# Reshaping a nanobody against a bacterial tetratricopeptide repeat protein

The target is a tetratricopeptide repeat-containing protein from bacteria.

Target sequence: MEKRLAMLENLTSSGKADAFAWYALALEYKSKGRIDDALQTFSTLRDKDPGYIPMYLMAGSMLVEAGREDEARTWLHDGIERASAAGNAHARDEMTALLESIA

Starting nanobody, numbered sequentially along the chain: QVQLVETGGGLVQPGGSLRLSCAASGFNFSKAYMGWARQVPGKGLEWVSRISYDGSAEYQDSVKGRFTISRDNAKSTVYLQMNSLKPEDTAVYYCAKFSPFAPDGLFLWGQGTQVTVSS

Modelled complex:
């Protein structure tokens, strides 16, 4: 896994990575328990491609697991609005269910 | 704990074939979208193929007609048959679990297996 993290860091620092590569980097940080690095990477992806719907669910889910529910609500709410605007009912419903699971 | 272990990579000549396998554990494989992504040297990471739990398959345009994804739920294994290989198929191939509701939504992926297509 260390080789994959280094590859993703190199790829994203090249200035030529697409949304999928940035998303993969964020997931790699998350899998290693590096929550703030993952969140920063998701935030960078959001700046580059705010319409990349999968990141909202995964960032929200990560923050819920970390007990950071206020931050999770923000990500999930934004993701729901993006999924609704794109006509992606499945993504909207999944994020809505997660948002409702945190009181 | 979730594991995805890829095998079957190697060196092959252009026009040749390889079959990749991915053994999965630690989740309900029979209800998962499974698939493959690849990292091409000097280029980006891209998805290659996905297969739903009912066997419906999707392929990136560049591999359509040459690659075939399949699964064996009894063995918790997903396969990628790669035919008519080209030098541009050279990459590290990763087995991955995908979201069924956002097909470009990668959940997790394995360590990868190297495929090299060269004369």
């Amino acid at each position: 896994m260390e080789k994959r993290l280094a590859m993703l860091e190199n790829l994203t620092s090249s200035g030529k990575a697409d949304a999928f590569a940035w998303y993969a980097l964020a997931l790699e940080y998350k899998s290693k328990g590096r929550i703030d690095d993952a969140l920063q990477t998701f935030s960078t992806l959001r700046d580059k491609d705010p319409g990349y719907i999968p990141m909202y669910l995964m960032a929200g889910s990560m923050l819920v697991e970390a007990g950071r529910e206020d931050e999770a609500r923000t990500w999930l709410h934004d993701g729901i609005e993006r999924a609704s605007a794109a006509g992606n009912a499945h993504a909207r419903d999944e994020m809505t269910a997660l948002l409702e699971s945190i009181a | 704990q979730v594991q995805l272990v890829e095998t079957g990579g190697g060196l092959v000549q252009p026009g040749g074939s390889l079959r990749l396998s991915c053994a999965a554990s630690g989740f309900n494989f029979s209800k998962a979208y499974m698939g493959w992504a690849r990292q091409v040297p000097g280029k980006g990471l891209e998805w290659v193929s996905r297969i739903s739990y009912d066997g419906s398959a999707e392929y990136q345009d560049s591999v359509k007609g040459r690659f075939t994804i399949s699964r064996d739920n009894a063995k918790s294994t997903v396969y990628l048959q790669m035919n008519s290989l080209k030098p541009e198929d050279t990459a590290v191939y990763y087995c991955a679990k995908f979201s069924p509701f956002a097909p470009d939504g990668l959940f997790l992926w394995g360590q990868g297996t190297q495929v090299t297509v060269s004369s």

Every structure and outcome here reflects how a prediction model sees the interface, and none is a laboratory measurement.

## The CDR3 loop beside target Tyr23 and Tyr52

The first variant makes the substitution Gly105→Pro in the nanobody's CDR3 loop, where the glycine only grazes target Tyr23 and Pro54. It is a poorer predicted binder, so the starting design remains the current lead. The model can no longer place the nanobody with confidence. Glycine fits tight spaces and adopts backbone angles that proline cannot, and either property may matter here.

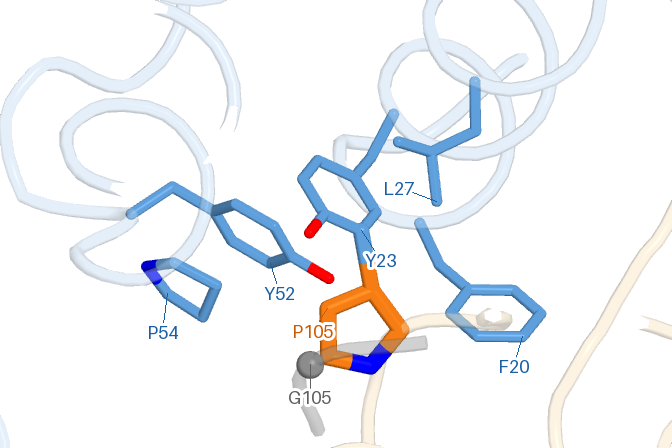
Gly105→Pro, with the old residue in gray, the new one in orange, and target Phe20, Tyr23, Leu27, Tyr52 and Pro54 in blue. Each close-up shows one of several predicted models, with close polar atoms joined by dashes; some don't hold up in repeat predictions, and the text doesn't count them.

Asp104→Met/Gly105→Glu changes the same glycine along with its neighbor, which makes a backbone hydrogen bond to target Tyr52. By the model, this variant is less likely to bind. Again no reliable complex emerges. Two long side chains may crowd this stretch of the loop, although their effects cannot be separated.

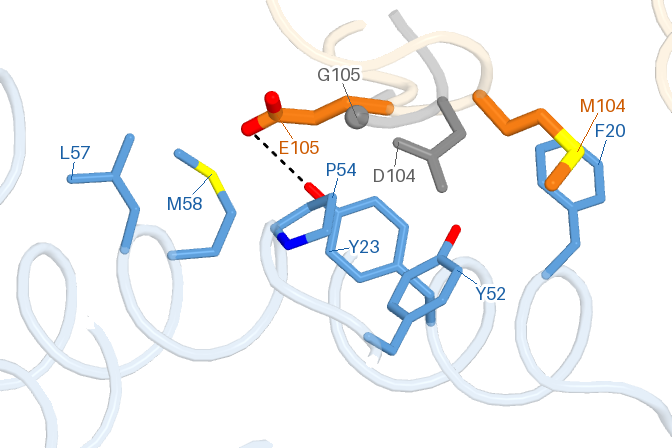
Asp104→Met/Gly105→Glu near target Phe20, Tyr23, Tyr52 and Pro54.

## Aromatic rings facing target Met58 and Glu94

Phe107→Trp enlarges a CDR3 ring that rests against target Met58. The variant is about as likely to bind, by the model, and is not kept. Tryptophan preserves the contact with target Met58, while nanobody Phe101 loses its contact with target His90. There appears to be room for a larger ring, but little to gain from it.

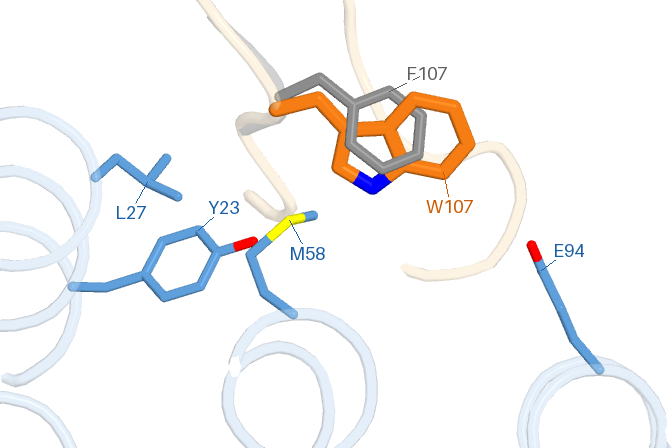
Phe107→Trp with target Tyr23, Leu27, Met58 and Glu94.

Phe101→Tyr/Asp104→Asn adds a hydroxyl to the CDR3 ring lying against target His90 and Glu94, and removes the charge from the residue bonded to target Tyr52. Predicted binding is essentially unchanged, and the current lead stays. Tyr101 keeps both partners, reaches target Ala91 and forms a hydrogen bond to target Glu94. Asn104 retains the backbone bond and meets target Phe20. The extra contacts bring no evident benefit, perhaps because polar groups must give up bonds to water to enter an interface.

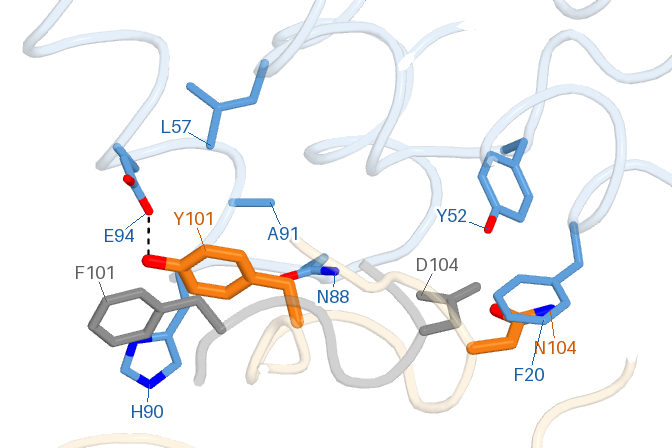
Phe101→Tyr/Asp104→Asn with target Phe20, Tyr52, His90, Ala91 and Glu94.

## The CDR2 loop

Tyr53→Asp replaces a nanobody CDR2 residue that has no persistent contact with the target. The result is a comparable predicted binder, and the substitution is not carried forward. Aspartate does not engage the target either, which probably explains why such a large chemical change matters so little.

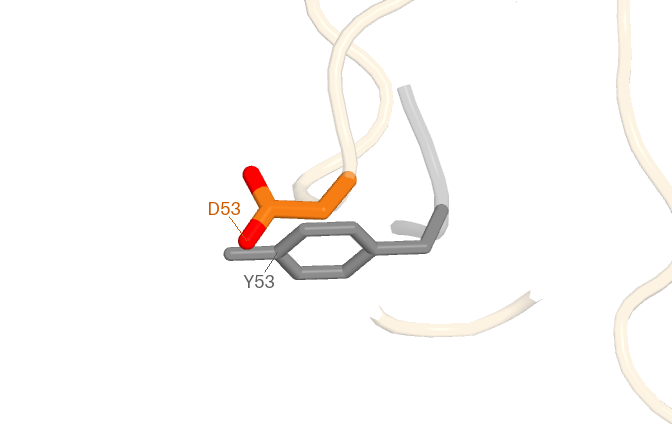
Tyr53→Asp in the nanobody, with no target residue near enough to be drawn.

## The middle of CDR3

Asp104→Pro puts a ring-constrained residue at the position that makes a backbone hydrogen bond to target Tyr52. This variant is more likely to bind, by the model, and becomes the current lead. The backbone bond survives, and the contacts change elsewhere in the loop. Nanobody Phe98 now meets target Phe20, while Phe101 leaves target Glu94 and settles against target Ile53 and Pro54. Proline restricts the backbone, so it may favor a loop shape that presents both phenylalanines to nonpolar surface.

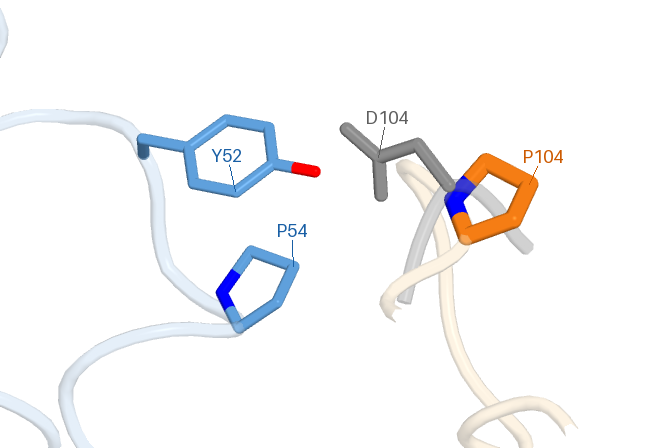
Asp104→Pro beside target Tyr52 and Pro54.

Next to the new proline, Gly105→Leu adds a branched side chain where glycine lightly brushes target Tyr23, Tyr52 and Pro54. It gives a far poorer predicted binder, for which the model finds no dependable binding arrangement. Leucine might seem suited to these neighbors, but glycine's sparse contacts need not mean there is a cavity to fill. The loop may pass too close to the target, or bend too sharply, to accept a side chain.

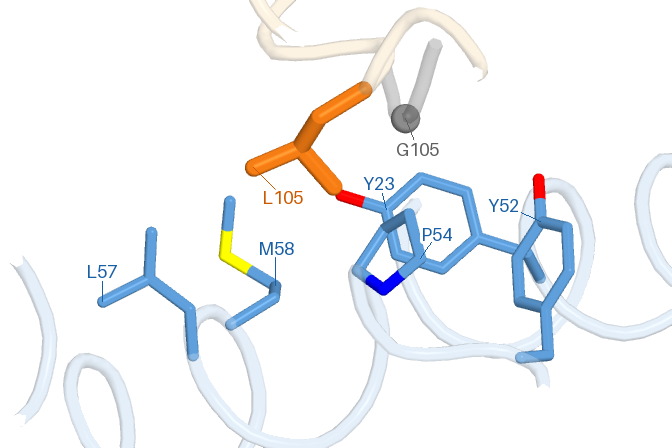
Gly105→Leu with target Tyr23, Tyr52, Pro54, Leu57 and Met58.

Asn28→Thr/Pro104→Asp/Phe107→Gln spans two loops. Asn28 in CDR1 has no lasting target contact, Pro104 holds the backbone bond to target Tyr52, and Phe107 lies against target Leu57 and Met58. The model rates this variant less likely to bind. Thr28 stays out of contact, Asp104 only skims its neighbors, and Gln107 just reaches target Leu27.

Nanobody Phe98 also loses target Phe20, and Phe101 returns from target Ile53 and Pro54 to Glu94. This reverses the changes that came with proline, supporting its proposed role in shaping the loop. Losing the ring at position 107 may add to the cost.

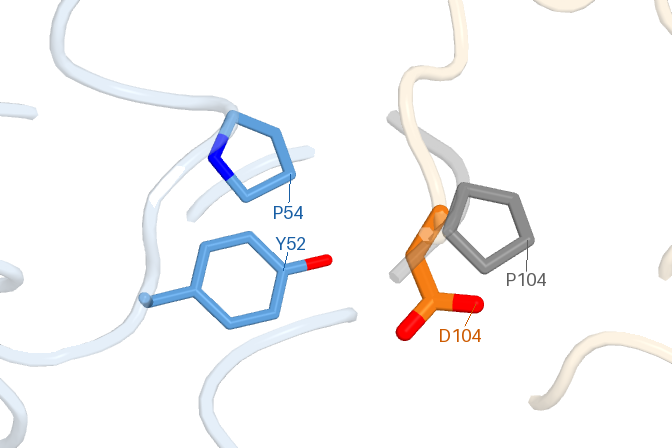
The Pro104→Asp substitution beside target Tyr52 and Pro54.

Ala102→Val enlarges a small CDR3 residue that forms a backbone hydrogen bond with target Asn88. The variant is a poorer predicted binder. That bond gives way to a glancing contact, nanobody Phe101 loses target Ile53, and nanobody Pro103 loses target Pro54. Valine branches close to the backbone and may push the adjoining residues out of position.

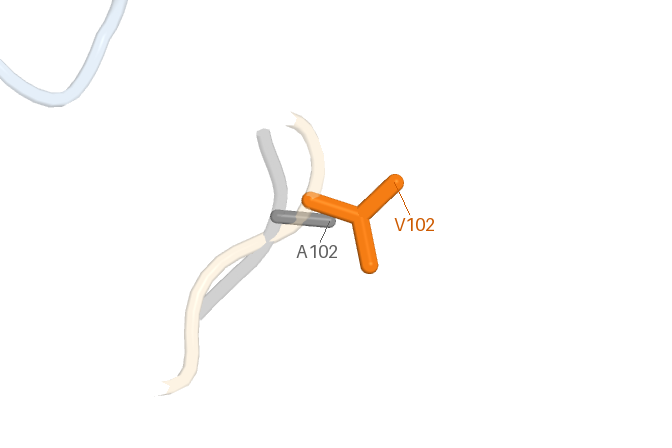
Ala102→Val, with no target residue close enough to appear.

## CDR3 along target Phe20, Met58 and Glu94

Phe107→Tyr/Leu108→Asp adds a hydroxyl to the ring on target Leu57 and Met58, and puts a charge where leucine has only a faint contact with target Leu27. This is a better predicted binder, and both substitutions join Pro104 in the current lead. Tyr107 stays on target Met58 and gains a hydrogen bond to target Glu94. Asp108 remains marginal, and nanobody Phe101 loses target Ile53. Keeping an aromatic ring while giving a carboxylate a partner is a plausible source of the gain, but neither substitution is tested alone.

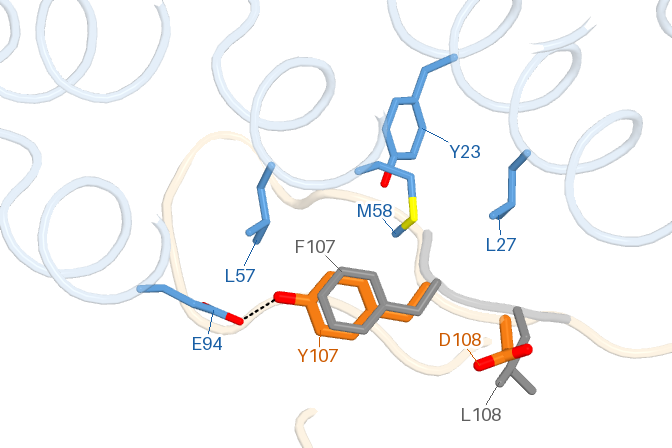
Phe107→Tyr/Leu108→Asp with target Tyr23, Leu27, Leu57, Met58 and Glu94.

Pro104→Asp now comes by itself, in a lead where proline only lightly touches target Phe20, Tyr52 and Pro54. By the model, the variant is far less likely to bind. Aspartate makes more direct contact, resting on target Phe20 and Tyr52 with a backbone bond to the latter. However, nanobody Phe98 loses target Phe20, and Phe101 loses target Pro54 and Leu57. In this loop, proline's value seems to lie in how it positions the two phenylalanines.

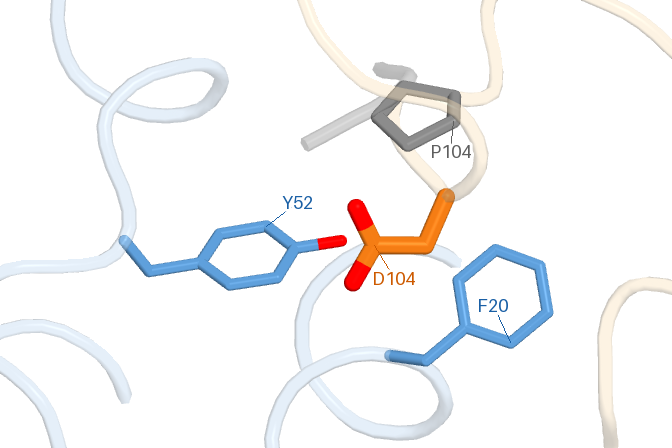
Pro104→Asp with target Phe20 and Tyr52.

Phe101→Tyr alters a ring that now sits against target Pro54, Leu57, His90 and Ala91. A poorer predicted binder results. Of those partners, tyrosine keeps only Ala91. The same substitution is tolerated alongside Asn104 in the starting design, so the hydroxyl may be awkward specifically where the current loop places the ring.

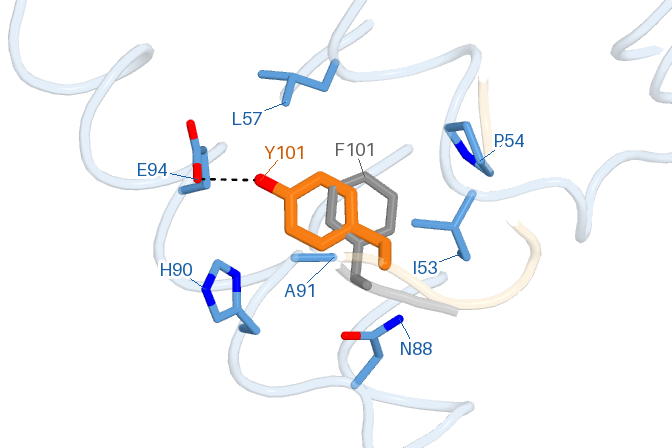
Phe101→Tyr among target Ile53, Pro54, Leu57, His90, Ala91 and Glu94.

## The surface around target Tyr23 and Leu27

Leu106→Ile moves a side-chain branch in a CDR3 residue that lies against target Tyr23 and Leu27 and makes a backbone hydrogen bond to that tyrosine. The variant is less likely to bind, by the model. Isoleucine keeps the bond and the contact with target Leu27, but its packing shifts from target Tyr23 to Phe20. Since the two residues match in size and are both nonpolar, shape is the likely cause.

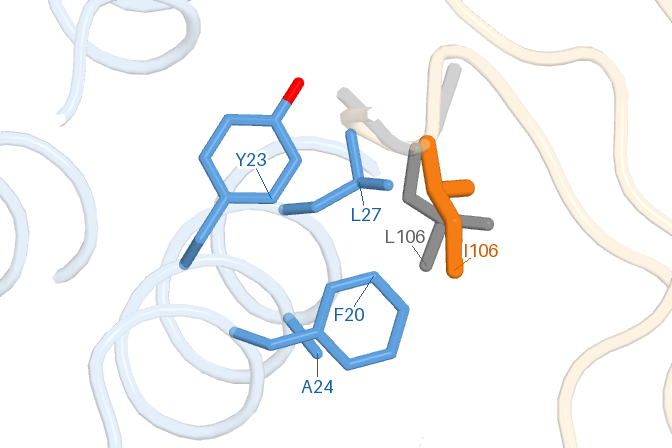
Leu106→Ile with target Phe20, Tyr23, Ala24 and Leu27.

Gly105→Leu returns, this time with Tyr107 and Asp108 in place and the glycine just brushing target Tyr23 and Pro54. It is a much poorer predicted binder, and the model cannot settle on a complex. The nearby substitutions apparently do nothing to ease the need for a small, flexible residue.

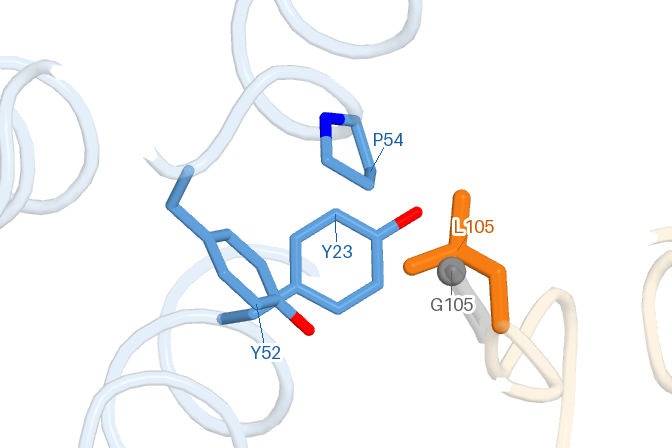
Gly105→Leu beside target Tyr23, Tyr52 and Pro54.

Phe98→Arg/Leu106→Met/Tyr107→His changes three CDR3 residues. Phe98 rests on target Phe20, Leu106 engages target Tyr23 and Leu27, and Tyr107 links target Met58 and Glu94. The model finds this variant far less likely to bind and offers no trustworthy structure for it. Putting a charge beside an aromatic surface while reshaping two other packing residues may remove too much nonpolar fit, but no single substitution can be blamed.

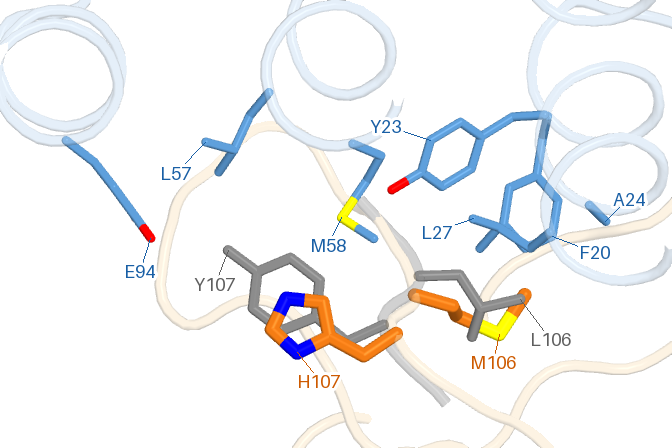
The Leu106→Met and Tyr107→His substitutions with target Phe20, Tyr23, Leu27, Met58 and Glu94.

## CDR3 beside target His90 and Glu94

Pro100→Leu/Gly105→Asn/Leu106→Val replaces a proline that skims target His90 and Glu94, the glycine near target Tyr23 and Pro54, and the leucine on target Tyr23 and Leu27. The outcome is a far poorer predicted binder, with no confidently placed interface. Earlier single substitutions make positions 105 and 106 the likely causes, and the effect of Leu100 remains unknown.

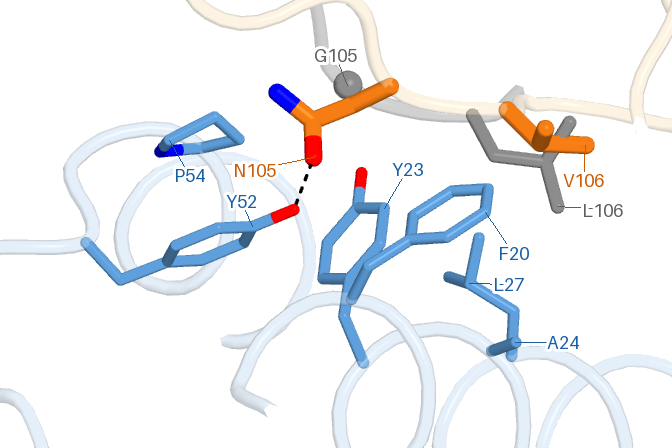
The Gly105→Asn and Leu106→Val substitutions with target Phe20, Tyr23, Leu27, Tyr52 and Pro54.

Pro100→Asn changes only that proline at the edge of target His90 and Glu94. By the model, the variant is more likely to bind, and it becomes the current lead. Asparagine touches the same two residues just as lightly, so the contacts do not explain the improvement.

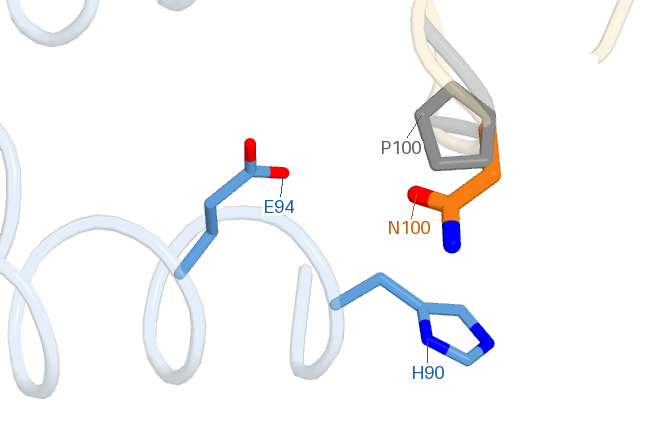
Pro100→Asn near target His90 and Glu94.

Phe98→Thr/Phe101→Trp/Pro104→Asp changes both phenylalanines together with the proline. Phe98 contacts target Phe20, Phe101 lies against target Pro54, Leu57, His90 and Ala91, and Pro104 grazes target Phe20, Tyr52 and Pro54. The variant is a better predicted binder, and all three substitutions pass into the current lead.

Trp101 spreads across target Ile53, Pro54, Asn88, His90 and Ala91 and forms a hydrogen bond to target Glu94, as its ring NH allows. Asp104 rests on target Phe20 and Tyr52 and hydrogen-bonds to the tyrosine. Thr98 has no stable contact, nanobody framework residues Ala37 and Trp47 lose target Phe20, and Ala102 loses its backbone bond to target Asn88.

Pro104→Asp alone is very costly in an earlier lead, so its effect seems to depend on its companions. If proline serves to position the phenylalanines, it may be dispensable once they are gone and a broader ring occupies position 101. The three substitutions share the credit.

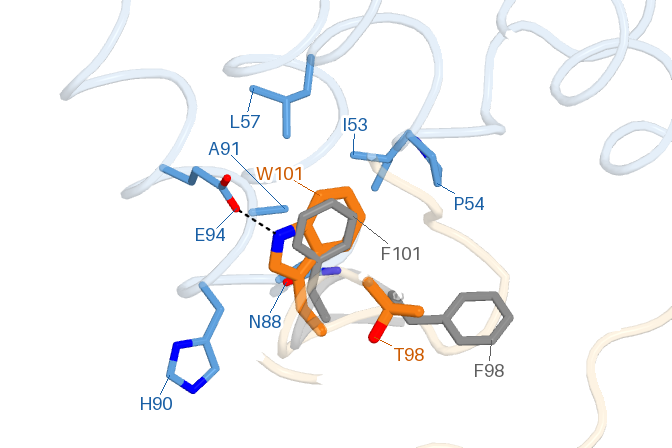
The Phe98→Thr and Phe101→Trp substitutions with target Ile53, Pro54, Asn88, His90, Ala91 and Glu94.

Asn100→Glu/Trp101→Phe places a charge where asparagine brushes target His90, and shrinks the ring that stretches from target Ile53 to Glu94. This variant is far less likely to bind, by the model, and the current lead stands. Glu100 gains packing and a hydrogen bond with target His90. Phe101 contacts target Ile53, Pro54, Leu57, His90 and Ala91, but misses Asn88 and the bond to Glu94. Elsewhere, nanobody Ala37 regains target Phe20 and Asp104 gains a backbone bond to target Tyr52.

Losing tryptophan's reach and hydrogen bond may outweigh these gains, especially without Pro104. The new glutamate may also be repelled by target Glu94, and this pair cannot distinguish the two explanations.

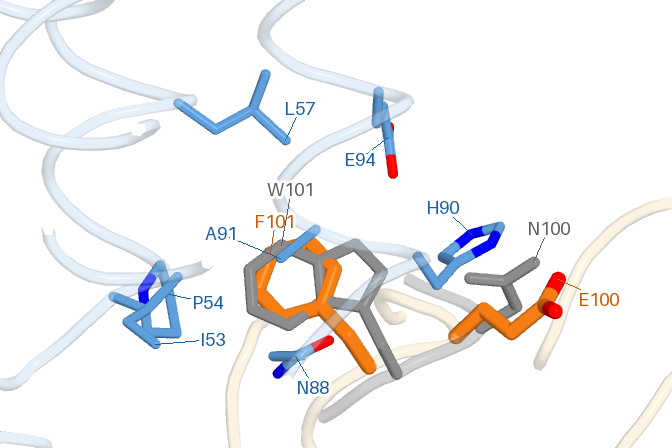
Asn100→Glu/Trp101→Phe with target Ile53, Pro54, Leu57, Asn88, His90, Ala91 and Glu94.

## The whole interface

The best design overall carries Phe98→Thr/Pro100→Asn/Phe101→Trp/Phe107→Tyr/Leu108→Asp, with position 104 back at its original aspartate. It is a far better predicted binder than the starting nanobody, and the model is confident in its interface.

Its sequence: QVQLVETGGGLVQPGGSLRLSCAASGFNFSKAYMGWARQVPGKGLEWVSRISYDGSAEYQDSVKGRFTISRDNAKSTVYLQMNSLKPEDTAVYYCAKTSNWAPDGLYDWGQGTQVTVSS

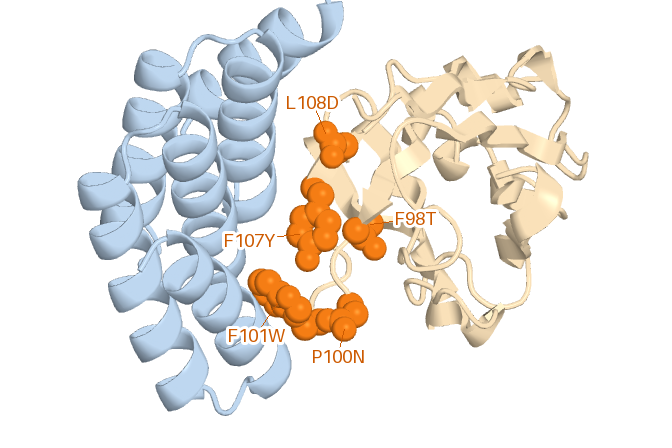
The whole complex, with the target in pale blue, the nanobody in pale orange and the side chains that differ from the start as orange spheres.

Against this target, the predictions favor a CDR3 whose aromatic residues combine nonpolar packing with hydrogen bonds to target Glu94. Tryptophan at 101 covers the patch around target Pro54 and His90, and tyrosine at 107 covers target Leu57 and Met58, although each enters the design alongside other substitutions. Leucine is preferred at 106, where it meets target Phe20 and makes a backbone bond to target Tyr23.

The unchanged framework supplies the rest of the interface. Gln39 meets target Met7, Leu45 meets target Phe20, and Trp109 lies against target Arg4, Leu8 and Ala24. Target Arg4 also packs against nanobody Tyr94 and forms a backbone bond with Gly110.

Around these contacts, the predictions favor glycine at 105, alanine over valine at 102, and asparagine over proline at 100. Position 104 depends on context: proline is favored with phenylalanines at 98 and 101, while aspartate serves with Thr98 and Trp101. The model disfavors every tested variant that replaces Gly105, reshapes Leu106, or puts glutamine or histidine at 107, as well as the pairing of Glu100 with Phe101. An added contact is not enough to improve predicted binding, so each substitution is best judged by what happens across the whole loop.